A leucine sits at the very end of a strand, just ahead of three prolines in a row, on the surface of a bacterial PaaI family thioesterase. Around it lie neighbouring strands, a short stretch of helix and loops bearing positive charges. This patch was the target for a 74-residue minibinder, which was altered one mutant at a time, each compared with the parent sequence, the best design up to that point. All the structures and binding effects here were computed, and only experiments could confirm them.

The target sequence: MPHSADDTRTRRYGWRDPRPGAAAAQRMSGLDYMTAMMKGEIAAGPIMDTLAFRLAAVGDGFAAFECEPKEFAYNALGSVHGGLPATLIDSAASCAVHTKLPAGTGYTTVNLAVDMIKPITEAAGTLRCEGRVVRAGNRIAVADAELKGADGTLYARGSATCLILPPPKRPG

The starting binder, which could not be placed reliably on the target: MKVERDGNTLTVTFESNPVKDAFQEQSARQQGLLAVQEQIRLMFNEDVESFDIDIEPYLDEKTGIFTLIAEIIK

In silico complex, binder last:
């Protein structure tokens, strides 16, 4: 059965080609790379356009993202789907790790744990997710993140475990 | 992707998907690291955080073949 007329919501968005940024990351320190992304000199990761969040701050072992949640991120029951806070926590924690890494060093999140504390709706306004490195070893790094409203309300928190891979040796 | 085990040493090789650029290299790194974690779970029923791991990546620039060698230290 079709919906009633004008029951449909629409949203237009686009994203930039991530390949130039991936190349830049190999020649820049993680902090310089993240700083350039915040300034718009390097394209944001496409997921940031898909879920409409932005890189708001970076520092040594620190990254923050912001989001104004909207209906298009809702679950079927009238609040923001847990995937949005999970993505924000993953991004903040993993990018905090990235700021610690020299040029050419890669990383991959291998475990993400998220505690959903309070439901989120559009009424929450601007949300801020701050990630901070807890431990940075040669091959394993751990970072925590917290997602809060402007009034300090805690909506979610979590941690990411990242494996760190040095630049490949290139025999020949 | 091929994964070979010799004791506590894992070798992950990407012969079928040669690395041609930085984006593909990052993809190969991610796939290799996730394969290492999967093997640790199979070998020890534990997560990677329980171990000390020495990981050495290699890229043959002529062929694009990426190899990851991981030594798992209990």

When I55M and P57A were introduced together into the binder's third strand, the predicted complex was far tighter. A defined binding mode appeared, in which Met55 lay against the target's Arg139 and Leu163 and made a backbone hydrogen bond to Arg139. Ala57 rested on the target's Leu165 and Pro168 and paired its backbone with that of Lys169. Proline has no amide hydrogen and restricts the backbone, so removing it may have allowed this pairing, though neither change was tested alone. Both were carried forward.

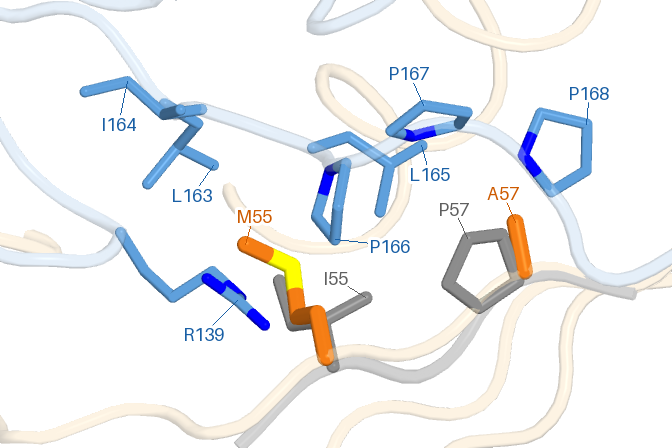
I55M and P57A near the target's Arg139 and Leu163 to Pro168, with old side chains in gray, new ones in orange and target residues in blue. Throughout, dashed lines are the polar contacts of just the one model drawn; the discussion ignores those that don't recur across predictions.

Swapping in R29Q, on the binder's helix, gave a much stronger predicted binder. Arg29 had hydrogen-bonded to the backbone of the target's Gly104 and touched Leu165, but it also sat close to the target's Arg170, another positive charge. Gln29 kept the Leu165 contact and settled against Gly106. A neutral side chain probably relieved the repulsion, and this mutant became the parent sequence.

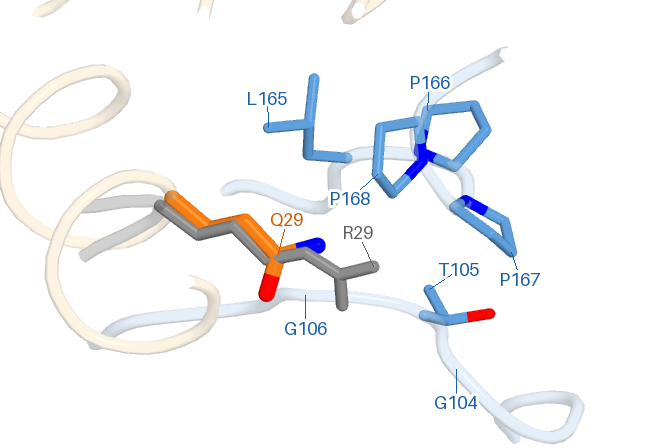
R29Q beside the target's Gly104, Gly106 and Leu165.

Introducing V48Q into a binder loop decreased the predicted affinity. Val48 had leaned on the target's Leu163, whereas glutamine found no lasting partner. The binder's Glu49 also lost its hold on Thr161, and its Gln37 lost a hydrogen bond to Val110. New contacts from binder residues 29 and 53 apparently did not make up for this, and valine stayed.

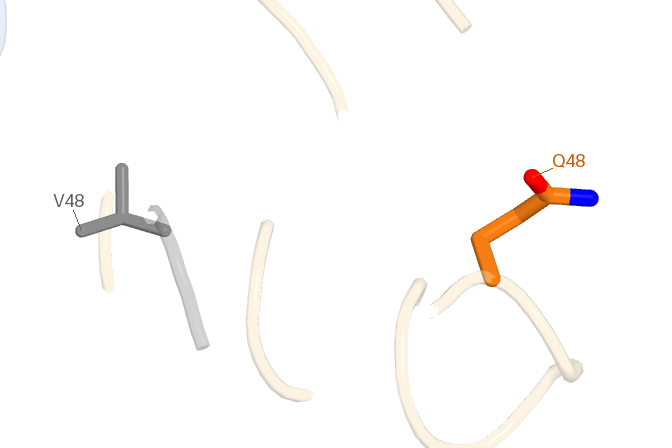
V48Q, with the old binder laid onto the new pose and no target residue near enough to draw.

With Q30T in the helix, the modelled complex was weaker. Glutamine and threonine both touched the target's Thr108, so the contacts did not explain the drop. Threonine branches close to the backbone and tends to suit helices less well, which may have contributed.

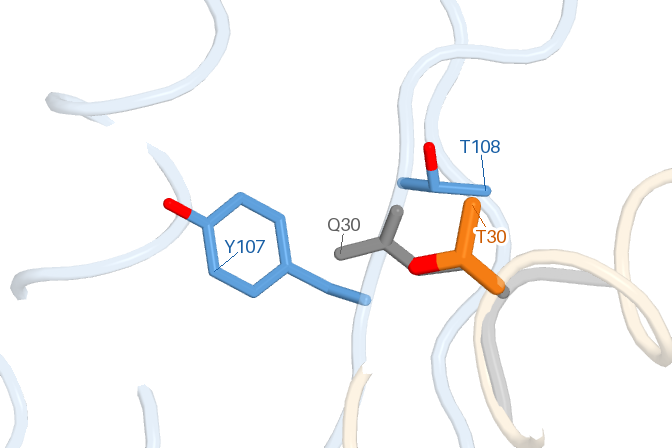
Q30T next to the target's Tyr107 and Thr108.

The pair L34Q and V48M left a far weaker predicted binder. Leu34, in the helix, had covered the target's Thr108 and Val110, while Gln34 only grazed Thr108. In the loop, Met48 kept the Leu163 contact and reached Val110 too. The helix gained hydrogen bonds through Gln29 and Gln30, but lost other contacts with the target's Pro18, Gln26 and Thr108. Losing leucine's nonpolar cover was a plausible cause, although the methionine could not be cleared.

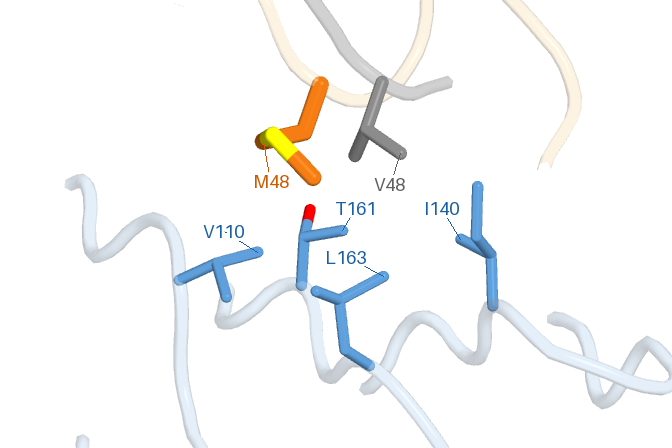
V48M among the target's Val110, Ile140, Thr161 and Leu163.

Introducing E25W and L34S into the helix sharply decreased the computed affinity. Glu25 had made a hydrogen bond to the target's Gln26 and a salt bridge to Arg170. Tryptophan lay against Gln26 and Pro168 but kept neither polar bond, and the small Ser34 lost touch with Thr108 and Val110. Amid gains and losses elsewhere, the salt bridge between the binder's Asp54 and the target's Arg139 also broke. Either change could have done the damage.

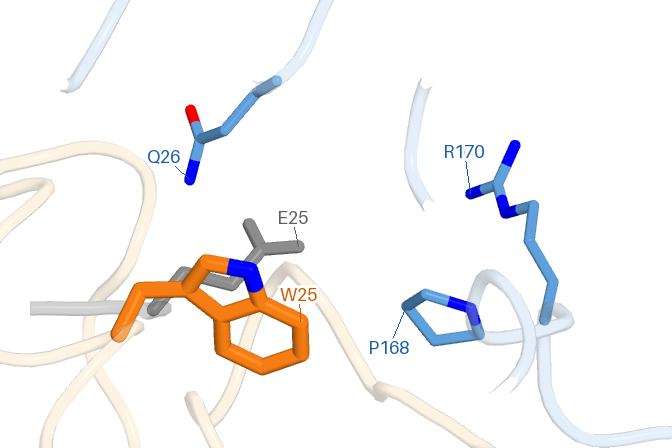
E25W facing the target's Gln26, Pro168 and Arg170.

When F23I and L68H went in together, the predicted complex was much weaker. In the binder's helix, Ile23 met the target's Pro18, Arg19 and Ala22 just as phenylalanine had. On the fourth strand, His68 touched the target's Leu165 as leucine had, and the binder's Leu59 even gained a contact with Arg170. These contacts offered no explanation, though a lost aromatic face or a polar ring beside Leu165 might each have fitted less well.

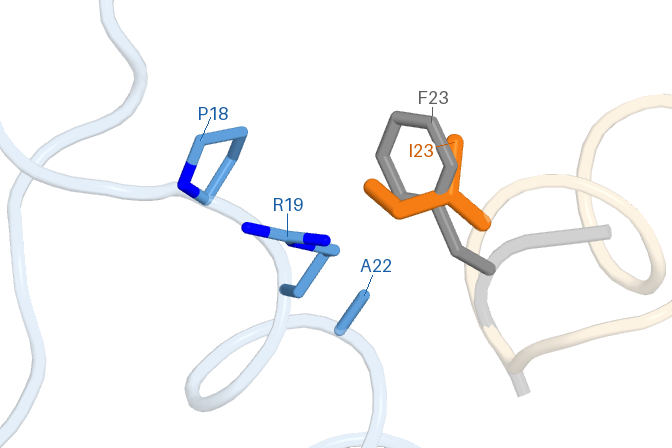
F23I against the target's Pro18, Arg19 and Ala22.

Swapping in Q37H, further along the helix, made a stronger predicted binder. Gln37 had both touched the target's Val110 and hydrogen-bonded to its backbone, and histidine kept only the touch. The contacts alone did not account for the gain, but a flat, less flexible side chain may have sat more comfortably against valine. His37 joined the parent sequence.

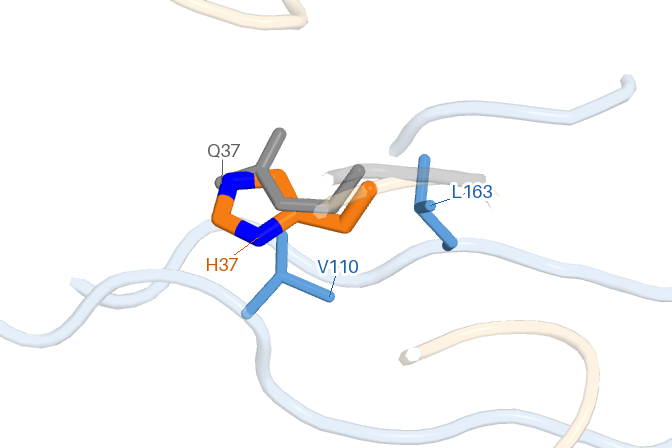
Q37H near the target's Val110 and Leu163.

Introducing L59V into the third strand lowered the expected affinity. Valine preserved leucine's contact with the target's Pro168 and its backbone bond to Lys169, and added a contact with Arg170. However, the binder's Glu61 lost its salt bridge to Arg170, and its Phe66 came away from Pro168. The shorter side chain seemed to unsettle its neighbours.

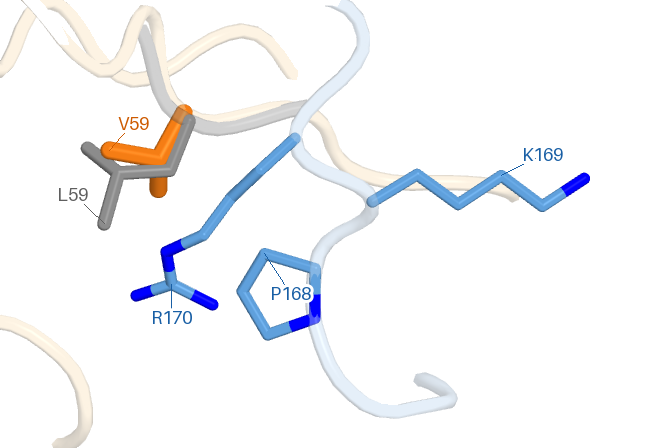
L59V alongside the target's Pro168, Lys169 and Arg170.

With I53M and E61Y, the complex was predicted to be far weaker, and no dependable binding mode remained. Ile53, on the third strand, had only brushed the target's Arg139, Ile140 and Leu163. Glu61, in the loop after that strand, had formed a salt bridge with Arg170. That made the lost charge the more obvious suspect, but the two changes were never separated.

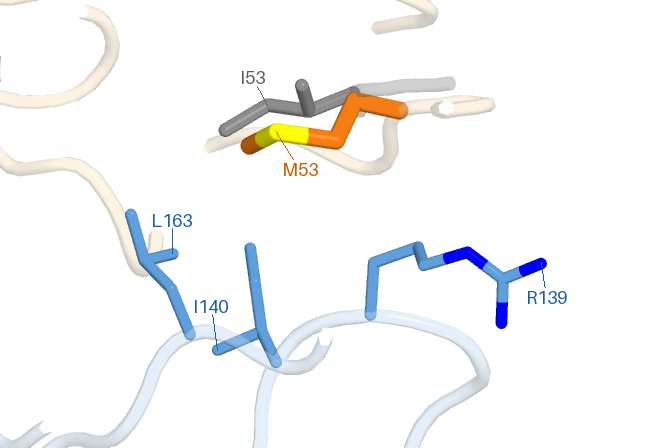
I53M near the target's Arg139, Ile140 and Leu163.

Swapping in A57V left a much weaker binder in the model. Valine retained alanine's contacts with the target's Leu165, Pro168 and Lys169, and added Pro166. Yet the binder's Leu59 and Phe66 both lost contact with Pro168. Two extra methyl groups were probably enough to prop this part of the binder away from the prolines.

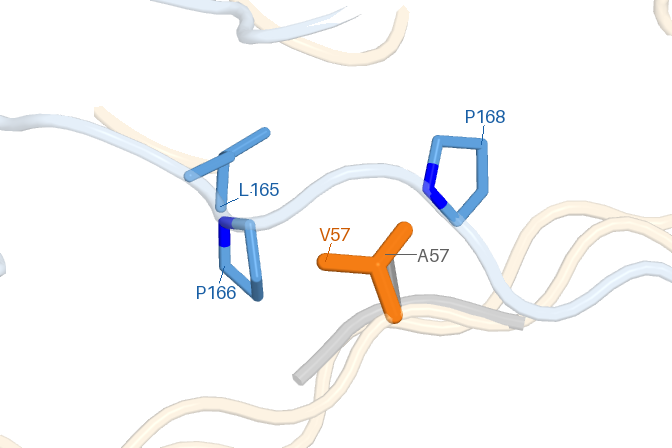
A57V against the target's Leu165, Pro166 and Pro168.

Introducing L33M into the helix left the predicted affinity essentially unchanged. Leu33 nestled among the target's Tyr107, Thr108, Leu163, Ile164 and Leu165, and methionine reached all of them as well as Gly106. A nonpolar side chain of similar size seemed to do the same job, so the parent sequence kept leucine.

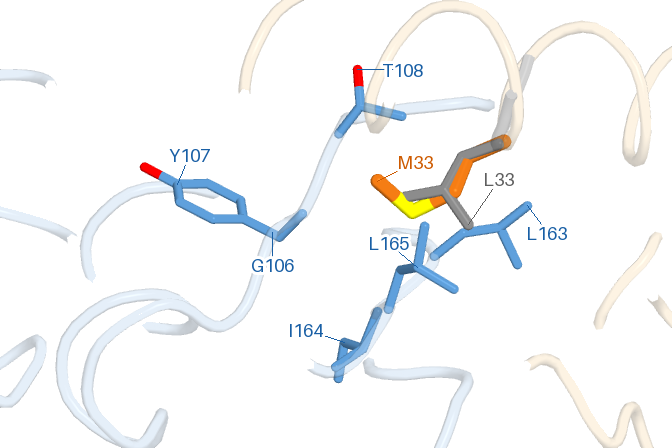
L33M among the target's Gly106 to Thr108 and Leu163 to Leu165.

When M55W was introduced, the computed complex was far weaker. In this parent sequence, Met55 lay against the target's Arg139 and bonded to it through the backbone. Tryptophan spread across Arg139, Leu163, Ile164 and Leu165 and hydrogen-bonded to the Ile164 backbone, but the bond to Arg139 disappeared. The bulky ring may have gained its contacts by pushing the strand out of place.

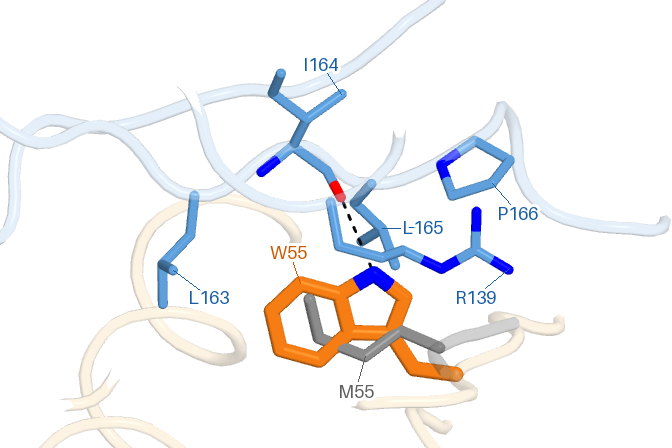
M55W beside the target's Arg139 and Leu163 to Pro166.

Swapping in A57P and L59F gave a much poorer predicted binder that could no longer be positioned with confidence. Ala57 and Leu59 had each touched the target's Pro168 and paired with the backbone of Lys169. Proline's return fitted the idea that position 57 needed a small residue with a free backbone amide, although the larger Phe59 may also have crowded the site.

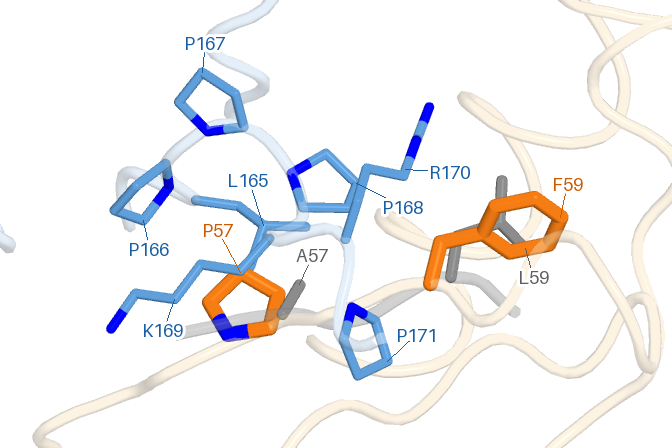
A57P and L59F along the target's Leu165 to Pro171.

Introducing I53W decreased the modelled affinity. Where isoleucine had made glancing contact with the target's Arg139, Ile140 and Leu163, tryptophan pressed against them and added a backbone hydrogen bond to Arg139. Meanwhile, the binder's Met55 stopped resting on that arginine, suggesting that the ring had displaced a more useful neighbour.

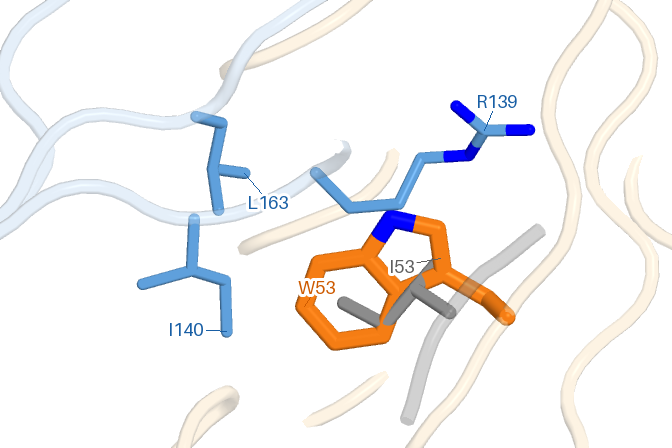
I53W against the target's Arg139, Ile140 and Leu163.

With F23L, the predicted complex was weaker. Leucine still reached the target's Arg19 and Ala22 but lost phenylalanine's contact with Pro18. Isoleucine had kept that contact in an earlier double mutant that also fared poorly, so the aromatic ring itself may have mattered, as it often does beside proline.

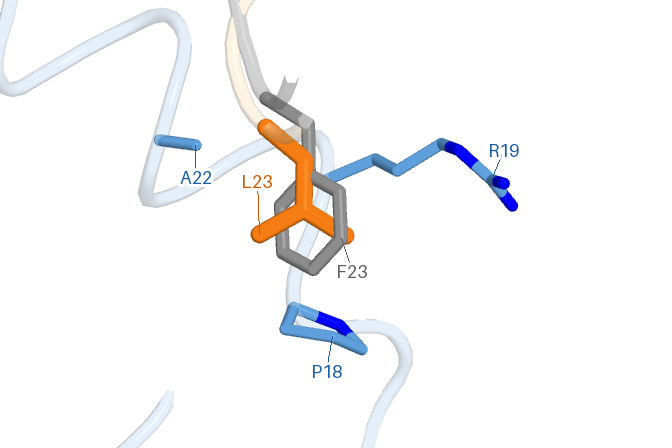
F23L near the target's Pro18, Arg19 and Ala22.

The best design overall carried R29Q, Q37H, I55M and P57A. It had a confidently modelled interface and was predicted to bind far better than the starting binder.

Its sequence: MKVERDGNTLTVTFESNPVKDAFQEQSAQQQGLLAVHEQIRLMFNEDVESFDIDMEAYLDEKTGIFTLIAEIIK

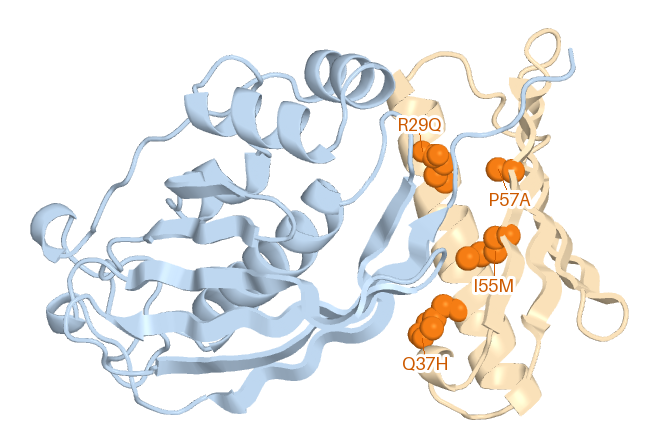
The whole final complex, with the target in pale blue, the binder in pale orange and the side chains that differ from the start as orange spheres.

For this target, the predictions favor a binder that lays a strand along Arg139 and the Leu165 to Arg170 stretch, with backbone hydrogen bonds to Arg139 and Lys169. That strand did best with methionine at binder position 55, a small alanine at 57 and leucine at 59, supported by Phe66 and Leu68 from the fourth strand. On the binder's helix, the preferred side chains were an aromatic at 23 against the target's helix, neutral glutamines at 29 and 30, leucine or methionine at 33, leucine at 34 and histidine at 37. The binder's Val48 and Glu49 covered the target's Leu163 and Thr161, while acidic residues at binder positions 25, 54, 56 and 61 answered the charges of Arg139, Lys169 and Arg170.

The predictions argue against a positive charge near the target's Arg170, proline or extra bulk at binder position 57, and tryptophan at 53 or 55. Polar replacements at 34, 48 and 68 also look unpromising, although only position 48 was tested alone. Extra contacts were no guarantee of better predicted binding, especially when they came at a neighbour's expense.